Our target was a glutaredoxin domain-containing protein from Suessiales.

Target sequence: MACVAAMLRVPQRIGAQRVFGRTPAPRFCTSSLPVVEKATSLIKDHGCVIFSKSTCPFCALAKTAIQDDLGAKCHVLELDRDLDFKDMDTLQNHFLSTTGARSVPRVFIGGKFVGGGSEVSELHSSGQLKGMLEKVGAL

Starting minibinder, 92 residues long: MKIIKILERLIEAAEKKDAKKFQKELEKLQKYYEKNEKDEDLEYLAMLAEEILRLLRKGKNDKRFRRYLRVFKKFFEYFERKHMKKYEKLNQ

A model of the two together, with the target as the first chain:
Amino acid sequence: MACVAAMLRVPQRIGAQRVFGRTPAPRFCTSSLPVVEKATSLIKDHGCVIFSKSTCPFCALAKTAIQDDLGAKCHVLELDRDLDFKDMDTLQNHFLSTTGARSVPRVFIGGKFVGGGSEVSELHSSGQLKGMLEKVGAL
Amino acid sequence: MKIIKILERLIEAAEKKDAKKFQKELEKLQKYYEKNEKDEDLEYLAMLAEEILRLLRKGKNDKRFRRYLRVFKKFFEYFERKHMKKYEKLNQ
């Protein structure tokens, strides 16, 4: 779960318990947004997921390595075609927080972030990518 | 269009595996890109071309070379179409 806000202590009125202290301003937690929940579910439910833009050549490098060269099963979400701008921006900000960059592709294998297009290409050239995909049943 | 010609010559040089000609045209692309600094598409093309040149110089890893060249050619087609549509609208 990723939050884009500073530390929060939100007063809660459920039951008899209270949290005392500075009342922090509510902060936006990206993991509670519908598009982020969708992306989290895709990462959990598929052995391989590529978050992509249809015109990005580095996304094409990742797809070529995984789908064309290795023939792996990999779910692709095309941010620029499958999402509106607000959801795309929200998801890319979420990836900034959780992976260190907004850029596509964002590639997940076995629920773990493995990199962008260049990193996937290097894993493929070294022979490591095939084994990673086999472990999760994508091959 | 000057940039389209440079990109075409890059593809030609790569297909002939002519690293010297490829490097010469890449330098022209880089100079053009610096003058059009905020063009993300040209940045992608330059980055792909730099790796293609590296692969040409090594003379190994033919599969990676073919992948990068294939992706470069597809992205050039996209760039060319996008550029032509922009030109048509400005002349209309």

The site centred on a hydrophobic helical patch of target Pro57, Phe58, Ala60 and Leu61, flanked by loop residues Thr55 and Cys56 and by a serine-rich helix. The binder faced it with its third and fourth helices. Every structure and effect on binding described here came from computation, not experiment.

## Mutant 1

Changing tyrosine 78 to valine, in the binder's fourth helix, was predicted to be damaging. The tyrosine had rested against target Thr55, which valine may have been too short to reach. No reliable binding arrangement emerged.

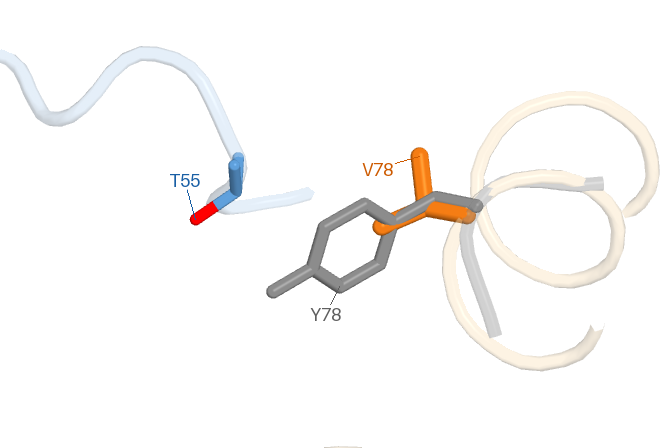
Tyrosine 78 to valine near target Thr55, overlaid on the earlier pose, with the old side chain gray, the new orange and target residues blue. Throughout, dashed lines are the polar contacts of just the one model drawn; the text follows the consensus of the predictions, so the two can differ.

## Mutant 2

With methionine 47 to tyrosine, tyrosine 68 to histidine and valine 71 to tryptophan, the modelled interface deteriorated. The original residues had together covered the hydrophobic patch. Tryptophan may have crowded it, but the mutant's placement was uncertain and no change was isolated.

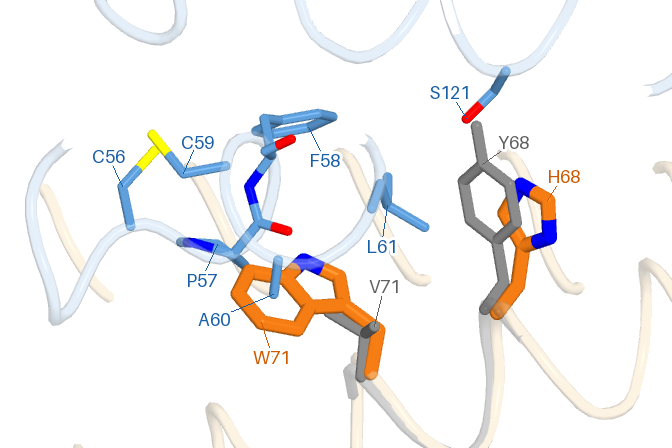
Valine 71 to tryptophan and tyrosine 68 to histidine, overlaid on the earlier pose near target Pro57, Ala60 and Leu61.

## Mutant 3

Methionine 47 to isoleucine with leucine 48 to glutamate was predicted to be deleterious. Both third-helix residues had touched target Phe58, and the leucine also Pro57. The mutant docked unconvincingly, perhaps because a charge now faced a nonpolar surface.

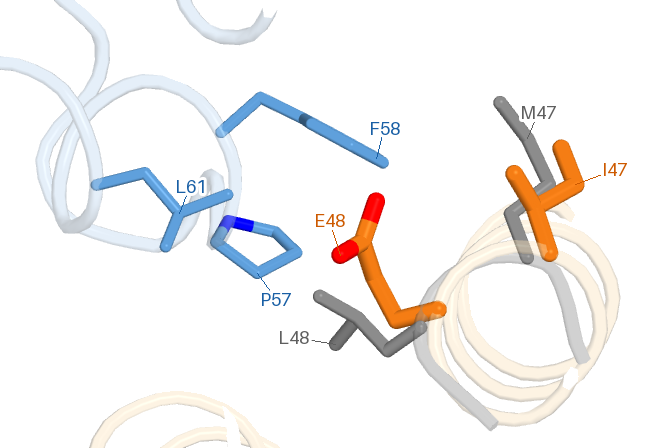
Leucine 48 to glutamate and methionine 47 to isoleucine, overlaid on the earlier pose near target Pro57, Phe58 and Leu61.

## Mutant 4

Tyrosine 44 to phenylalanine with tyrosine 78 to asparagine was predicted to be harmful. Binder Tyr44 had met target Pro57 and Phe58, and Tyr78 had met Thr55. No dependable complex emerged; losing the ring at 78 was a plausible cause, given the first mutant.

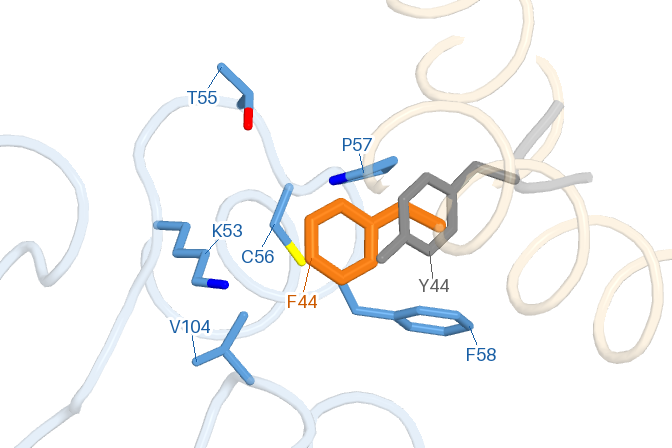
Tyrosine 44 to phenylalanine near target Pro57 and Phe58.

## Mutant 5

Lysine 16 to arginine, tyrosine 68 to histidine and valine 71 to isoleucine were together predicted to be damaging. Binder Lys16 had no lasting target contact, whereas the other two had both touched target Leu61. Without a trustworthy pose, the cause remained open.

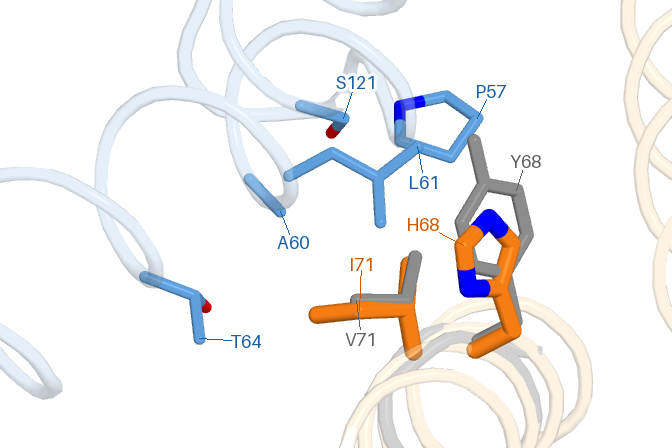
Valine 71 to isoleucine and tyrosine 68 to histidine, overlaid on the earlier pose near target Pro57, Ala60 and Leu61.

## Mutant 6

With leucine 48 to phenylalanine, the modelled interface improved, giving a new running best. The ring kept leucine's contacts with target Pro57 and Phe58 and added Leu61, probably filling the patch more completely. Binder Glu51 also gained target Phe58, and binder Phe75 gained Thr55 and Cys56, although Tyr44 left Phe58 and Val71 left Leu61.

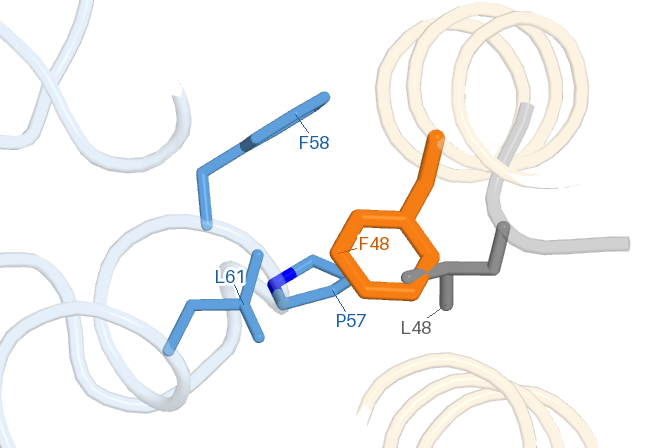
Leucine 48 to phenylalanine near target Pro57, Phe58 and Leu61.

## Mutant 7

Glutamate 40 to aspartate, in the third helix, was predicted to be deleterious. Glutamate had formed a salt bridge with target Lys53. Aspartate kept the charge but possibly lacked the reach, and the mutant could not be placed reliably.

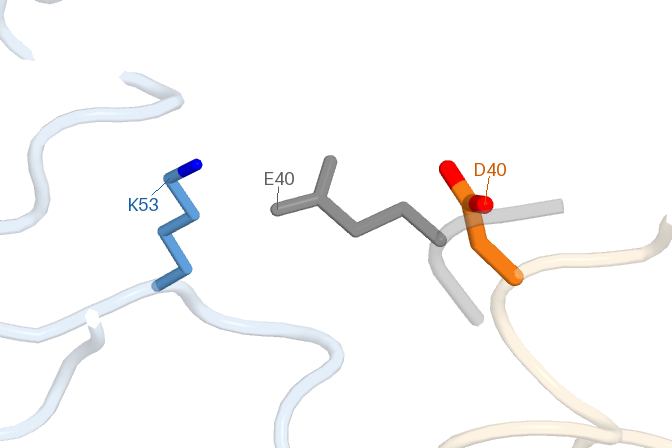
Glutamate 40 to aspartate near target Lys53.

## Mutant 8

Tyrosine 44 to aspartate was predicted to be beneficial and was carried forward. Tyrosine had lain against target Cys56 and Pro57; aspartate kept only Pro57. Binder Val71 regained target Leu61, while binder Met47 and Arg64 lost their packing against Phe58 and Ser121, respectively. These contacts did not readily explain the gain.

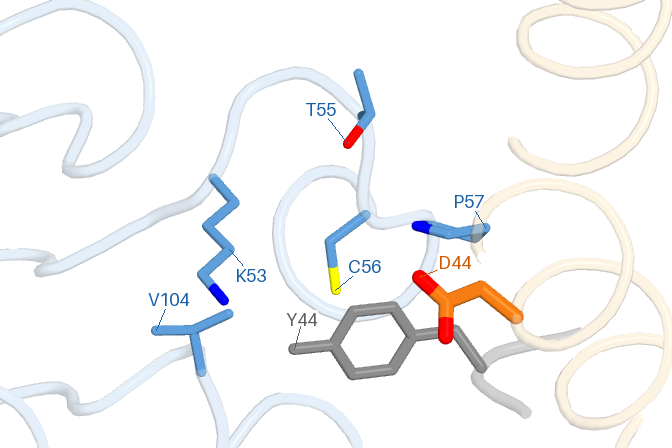
Tyrosine 44 to aspartate near target Lys53, Cys56 and Pro57.

## Mutant 9

Tyrosine 68 to histidine, on its own, was predicted to be harmful. Both rings touched target Leu61, so the smaller, more polar histidine may simply have been a poorer partner for leucine.

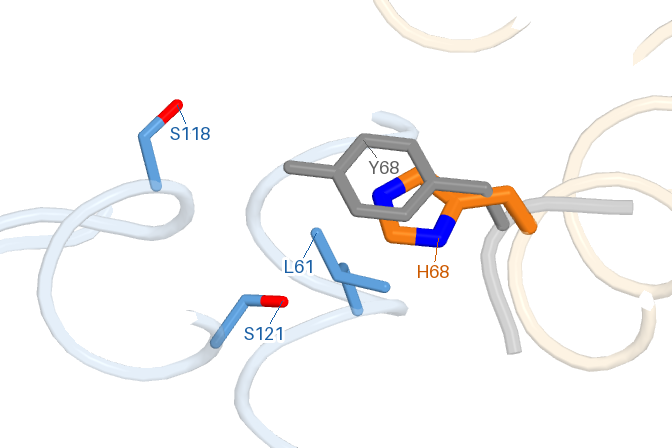
Tyrosine 68 to histidine near target Leu61, Ser118 and Ser121.

## Mutant 10

With phenylalanine 48 to arginine, the modelled interface deteriorated sharply. The ring had spanned target Pro57, Phe58 and Leu61, and no credible pose remained. As with glutamate earlier, burying a charge here was probably costly.

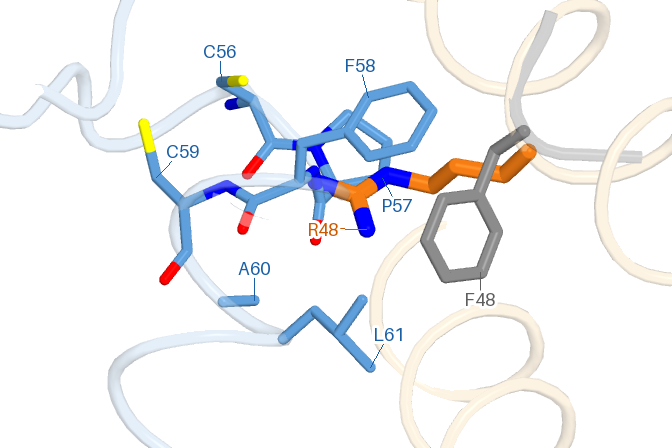
Phenylalanine 48 to arginine, overlaid on the earlier pose near target Pro57, Phe58 and Leu61.

## Mutant 11

Lysine 20 to arginine with arginine 67 to threonine was predicted to be highly advantageous, and both entered the running best. Binder Arg67 had touched target His124 and hydrogen-bonded to Ser125; threonine instead settled against Thr64. Binder Arg64 regained target Ser121, while Val71 lost Leu61. Position 20 made no persistent contact, leaving threonine the likelier, though unproven, contributor.

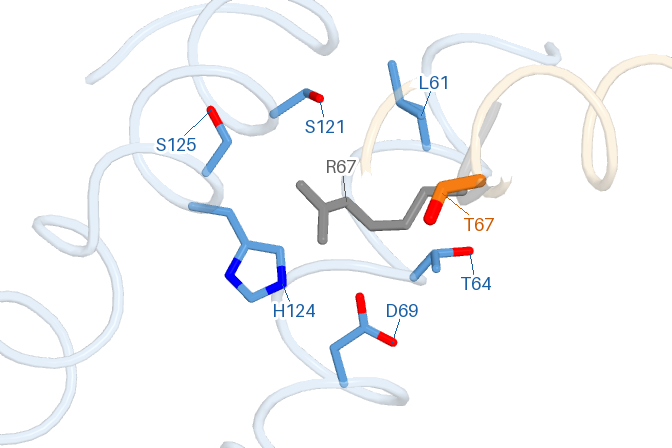
Arginine 67 to threonine near target Thr64, His124 and Ser125.

## Mutant 12

Phenylalanine 75 to asparagine was predicted to be damaging. This fourth-helix ring had covered target Thr55, Cys56, Pro57 and Ala60, whereas asparagine reached only Pro57. A new hydrogen bond from binder Asp41 to Thr55, and Val71's return to target Leu61, apparently could not compensate.

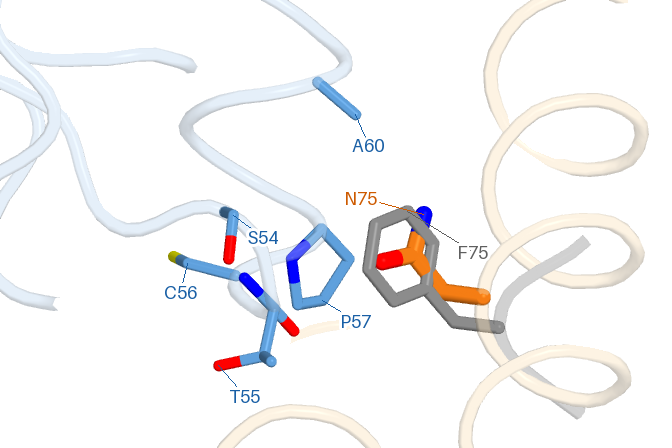
Phenylalanine 75 to asparagine near target Thr55, Cys56, Pro57 and Ala60.

## Mutant 13

Leucine 29 to alanine, in the second helix, was predicted to be neutral. Neither residue consistently touched the target, and the change was not kept.

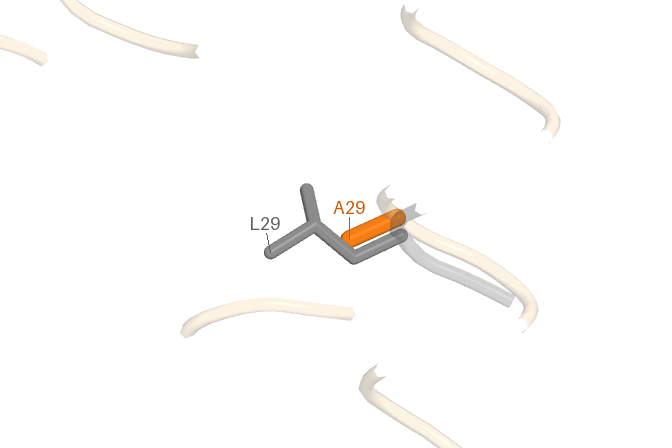
Leucine 29 to alanine, with no target residue close enough to draw.

## Mutant 14

Phenylalanine 75 to glutamine was predicted to be deleterious. Glutamine retained target Pro57 and Ala60 and hydrogen-bonded to the Thr55 backbone, but lost Cys56. Binder Asp41 and Val71 gained the same contacts as with asparagine, while Arg64 lost target Ser121. Broad nonpolar packing seemed worth more here than added hydrogen bonds.

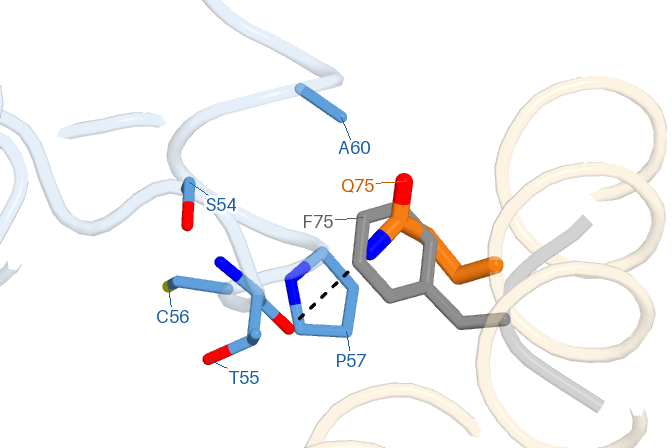
Phenylalanine 75 to glutamine near target Thr55, Cys56, Pro57 and Ala60.

## Mutant 15

With lysine 35 to arginine, asparagine 61 to aspartate and tyrosine 68 to histidine, the modelled interface improved, and all three were kept. In a binder loop, Asn61 had only grazed target Ser125, whereas aspartate hydrogen-bonded to it. Histidine kept target Leu61 but lost Ser121, binder Glu51 gained target Ser118, and position 35 had no regular partner. Since histidine alone had been unfavorable in an earlier design, the aspartate bond was a plausible explanation, though never isolated.

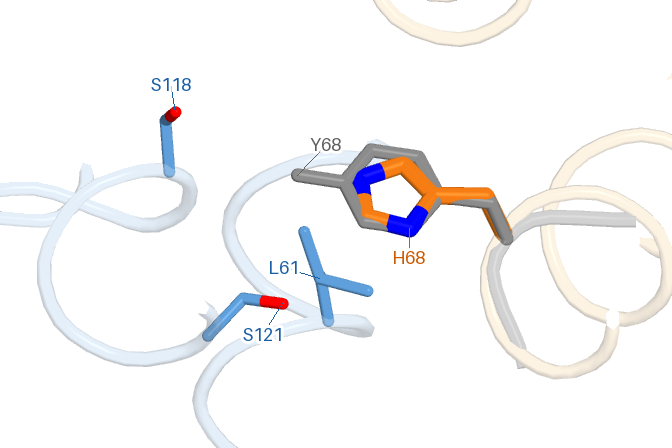
Tyrosine 68 to histidine near target Leu61, Ser118 and Ser121.

## Mutant 16

Aspartate 61 to tyrosine with phenylalanine 75 to glutamate was predicted to be severely harmful. The pair removed the aspartate bonded to target Ser125 and put a charge where a ring had covered Pro57 and its neighbours. Either could have explained why no convincing complex formed.

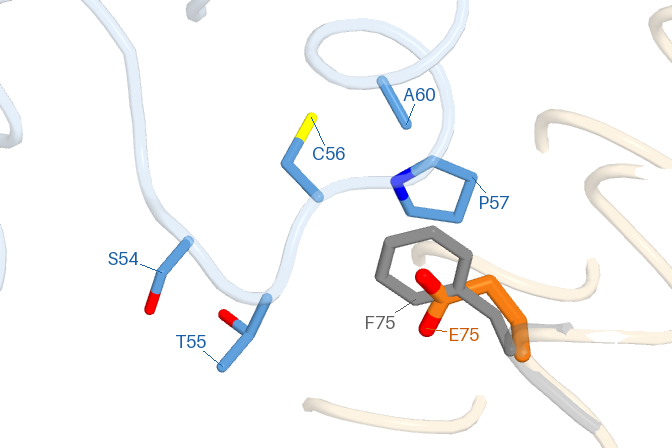
Phenylalanine 75 to glutamate, overlaid on the earlier pose near target Thr55, Cys56, Pro57 and Ala60.

## Mutant 17

Methionine 84 to tyrosine was predicted to be tolerated, leaving the running best unchanged. This far along the fourth helix, neither side chain engaged the target consistently.

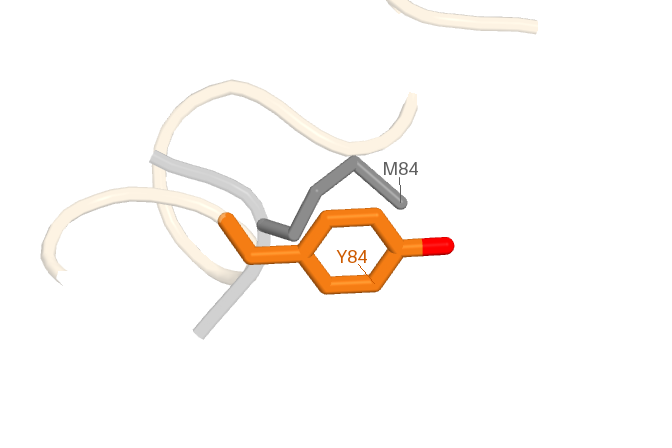
Methionine 84 to tyrosine, with no target residue close enough to draw.

## Mutant 18

Lysine 24 to arginine, methionine 47 to arginine and lysine 58 to glutamate were together predicted to be harmless, but were not retained. Binder position 47 only brushed target Phe58 before and after, and the others made no sustained contact.

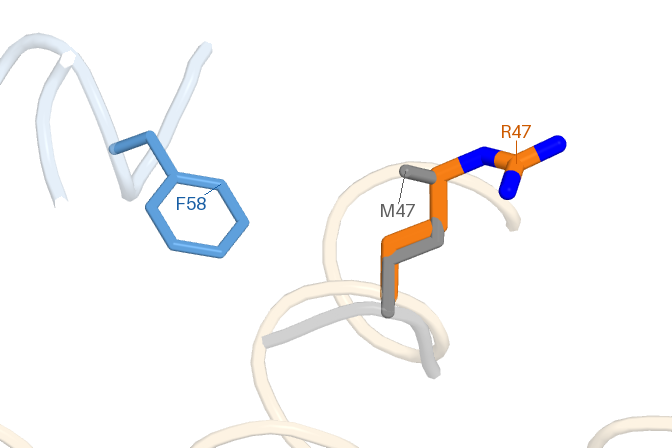
Methionine 47 to arginine near target Phe58.

## Mutant 19

Isoleucine 6 to valine with aspartate 41 to glutamate was predicted to be neutral and was not kept. Binder position 6 had no stable target partner, and either acid at 41 merely skimmed target Thr55.

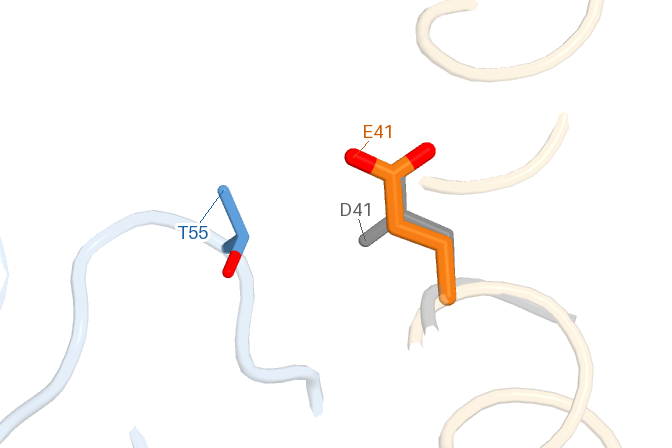
Aspartate 41 to glutamate near target Thr55.

## What the predictions favored

Mutant 15 was the overall best, with a confidently modelled interface and far better predicted binding than the start. It carried Arg20, Arg35, Asp44, Phe48, Asp61, Thr67 and His68.

Final sequence: MKIIKILERLIEAAEKKDARKFQKELEKLQKYYERNEKDEDLEDLAMFAEEILRLLRKGKDDKRFRTHLRVFKKFFEYFERKHMKKYEKLNQ

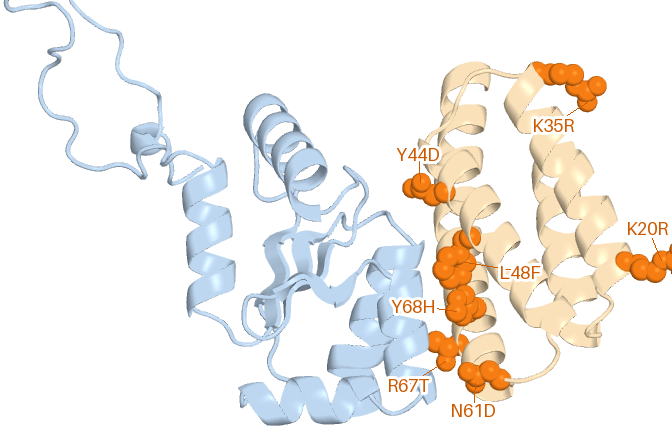
The final complex, with the target pale blue, the binder pale orange and side chains that differ from the start as orange spheres.

Above all, the predictions favored aromatic cover around target Pro57. Binder Phe48 extended it to Phe58 and Leu61, and binder Phe75 to Thr55, Cys56 and Ala60. Beside them, binder Val71 met Pro57 and Tyr78 met Thr55, while position 44 did better with aspartate than tyrosine.

Along the target's serine-rich helix, the favored design offered polar partners: binder Glu51 hydrogen-bonded to Ser118, Asp61 to Ser125, and Arg64 to Ser121 and the Ser118 backbone. Binder Asp61, Thr67 and His68 were favored only in combinations, and Thr67 was not among the final contacts.

The predictions argued against charge at binder position 48, polar replacements at 75, and shortening Tyr78 or Glu40. Larger residues at 71 also fared poorly, though they were never tested alone, and mutants confined to positions with little target contact made no appreciable difference.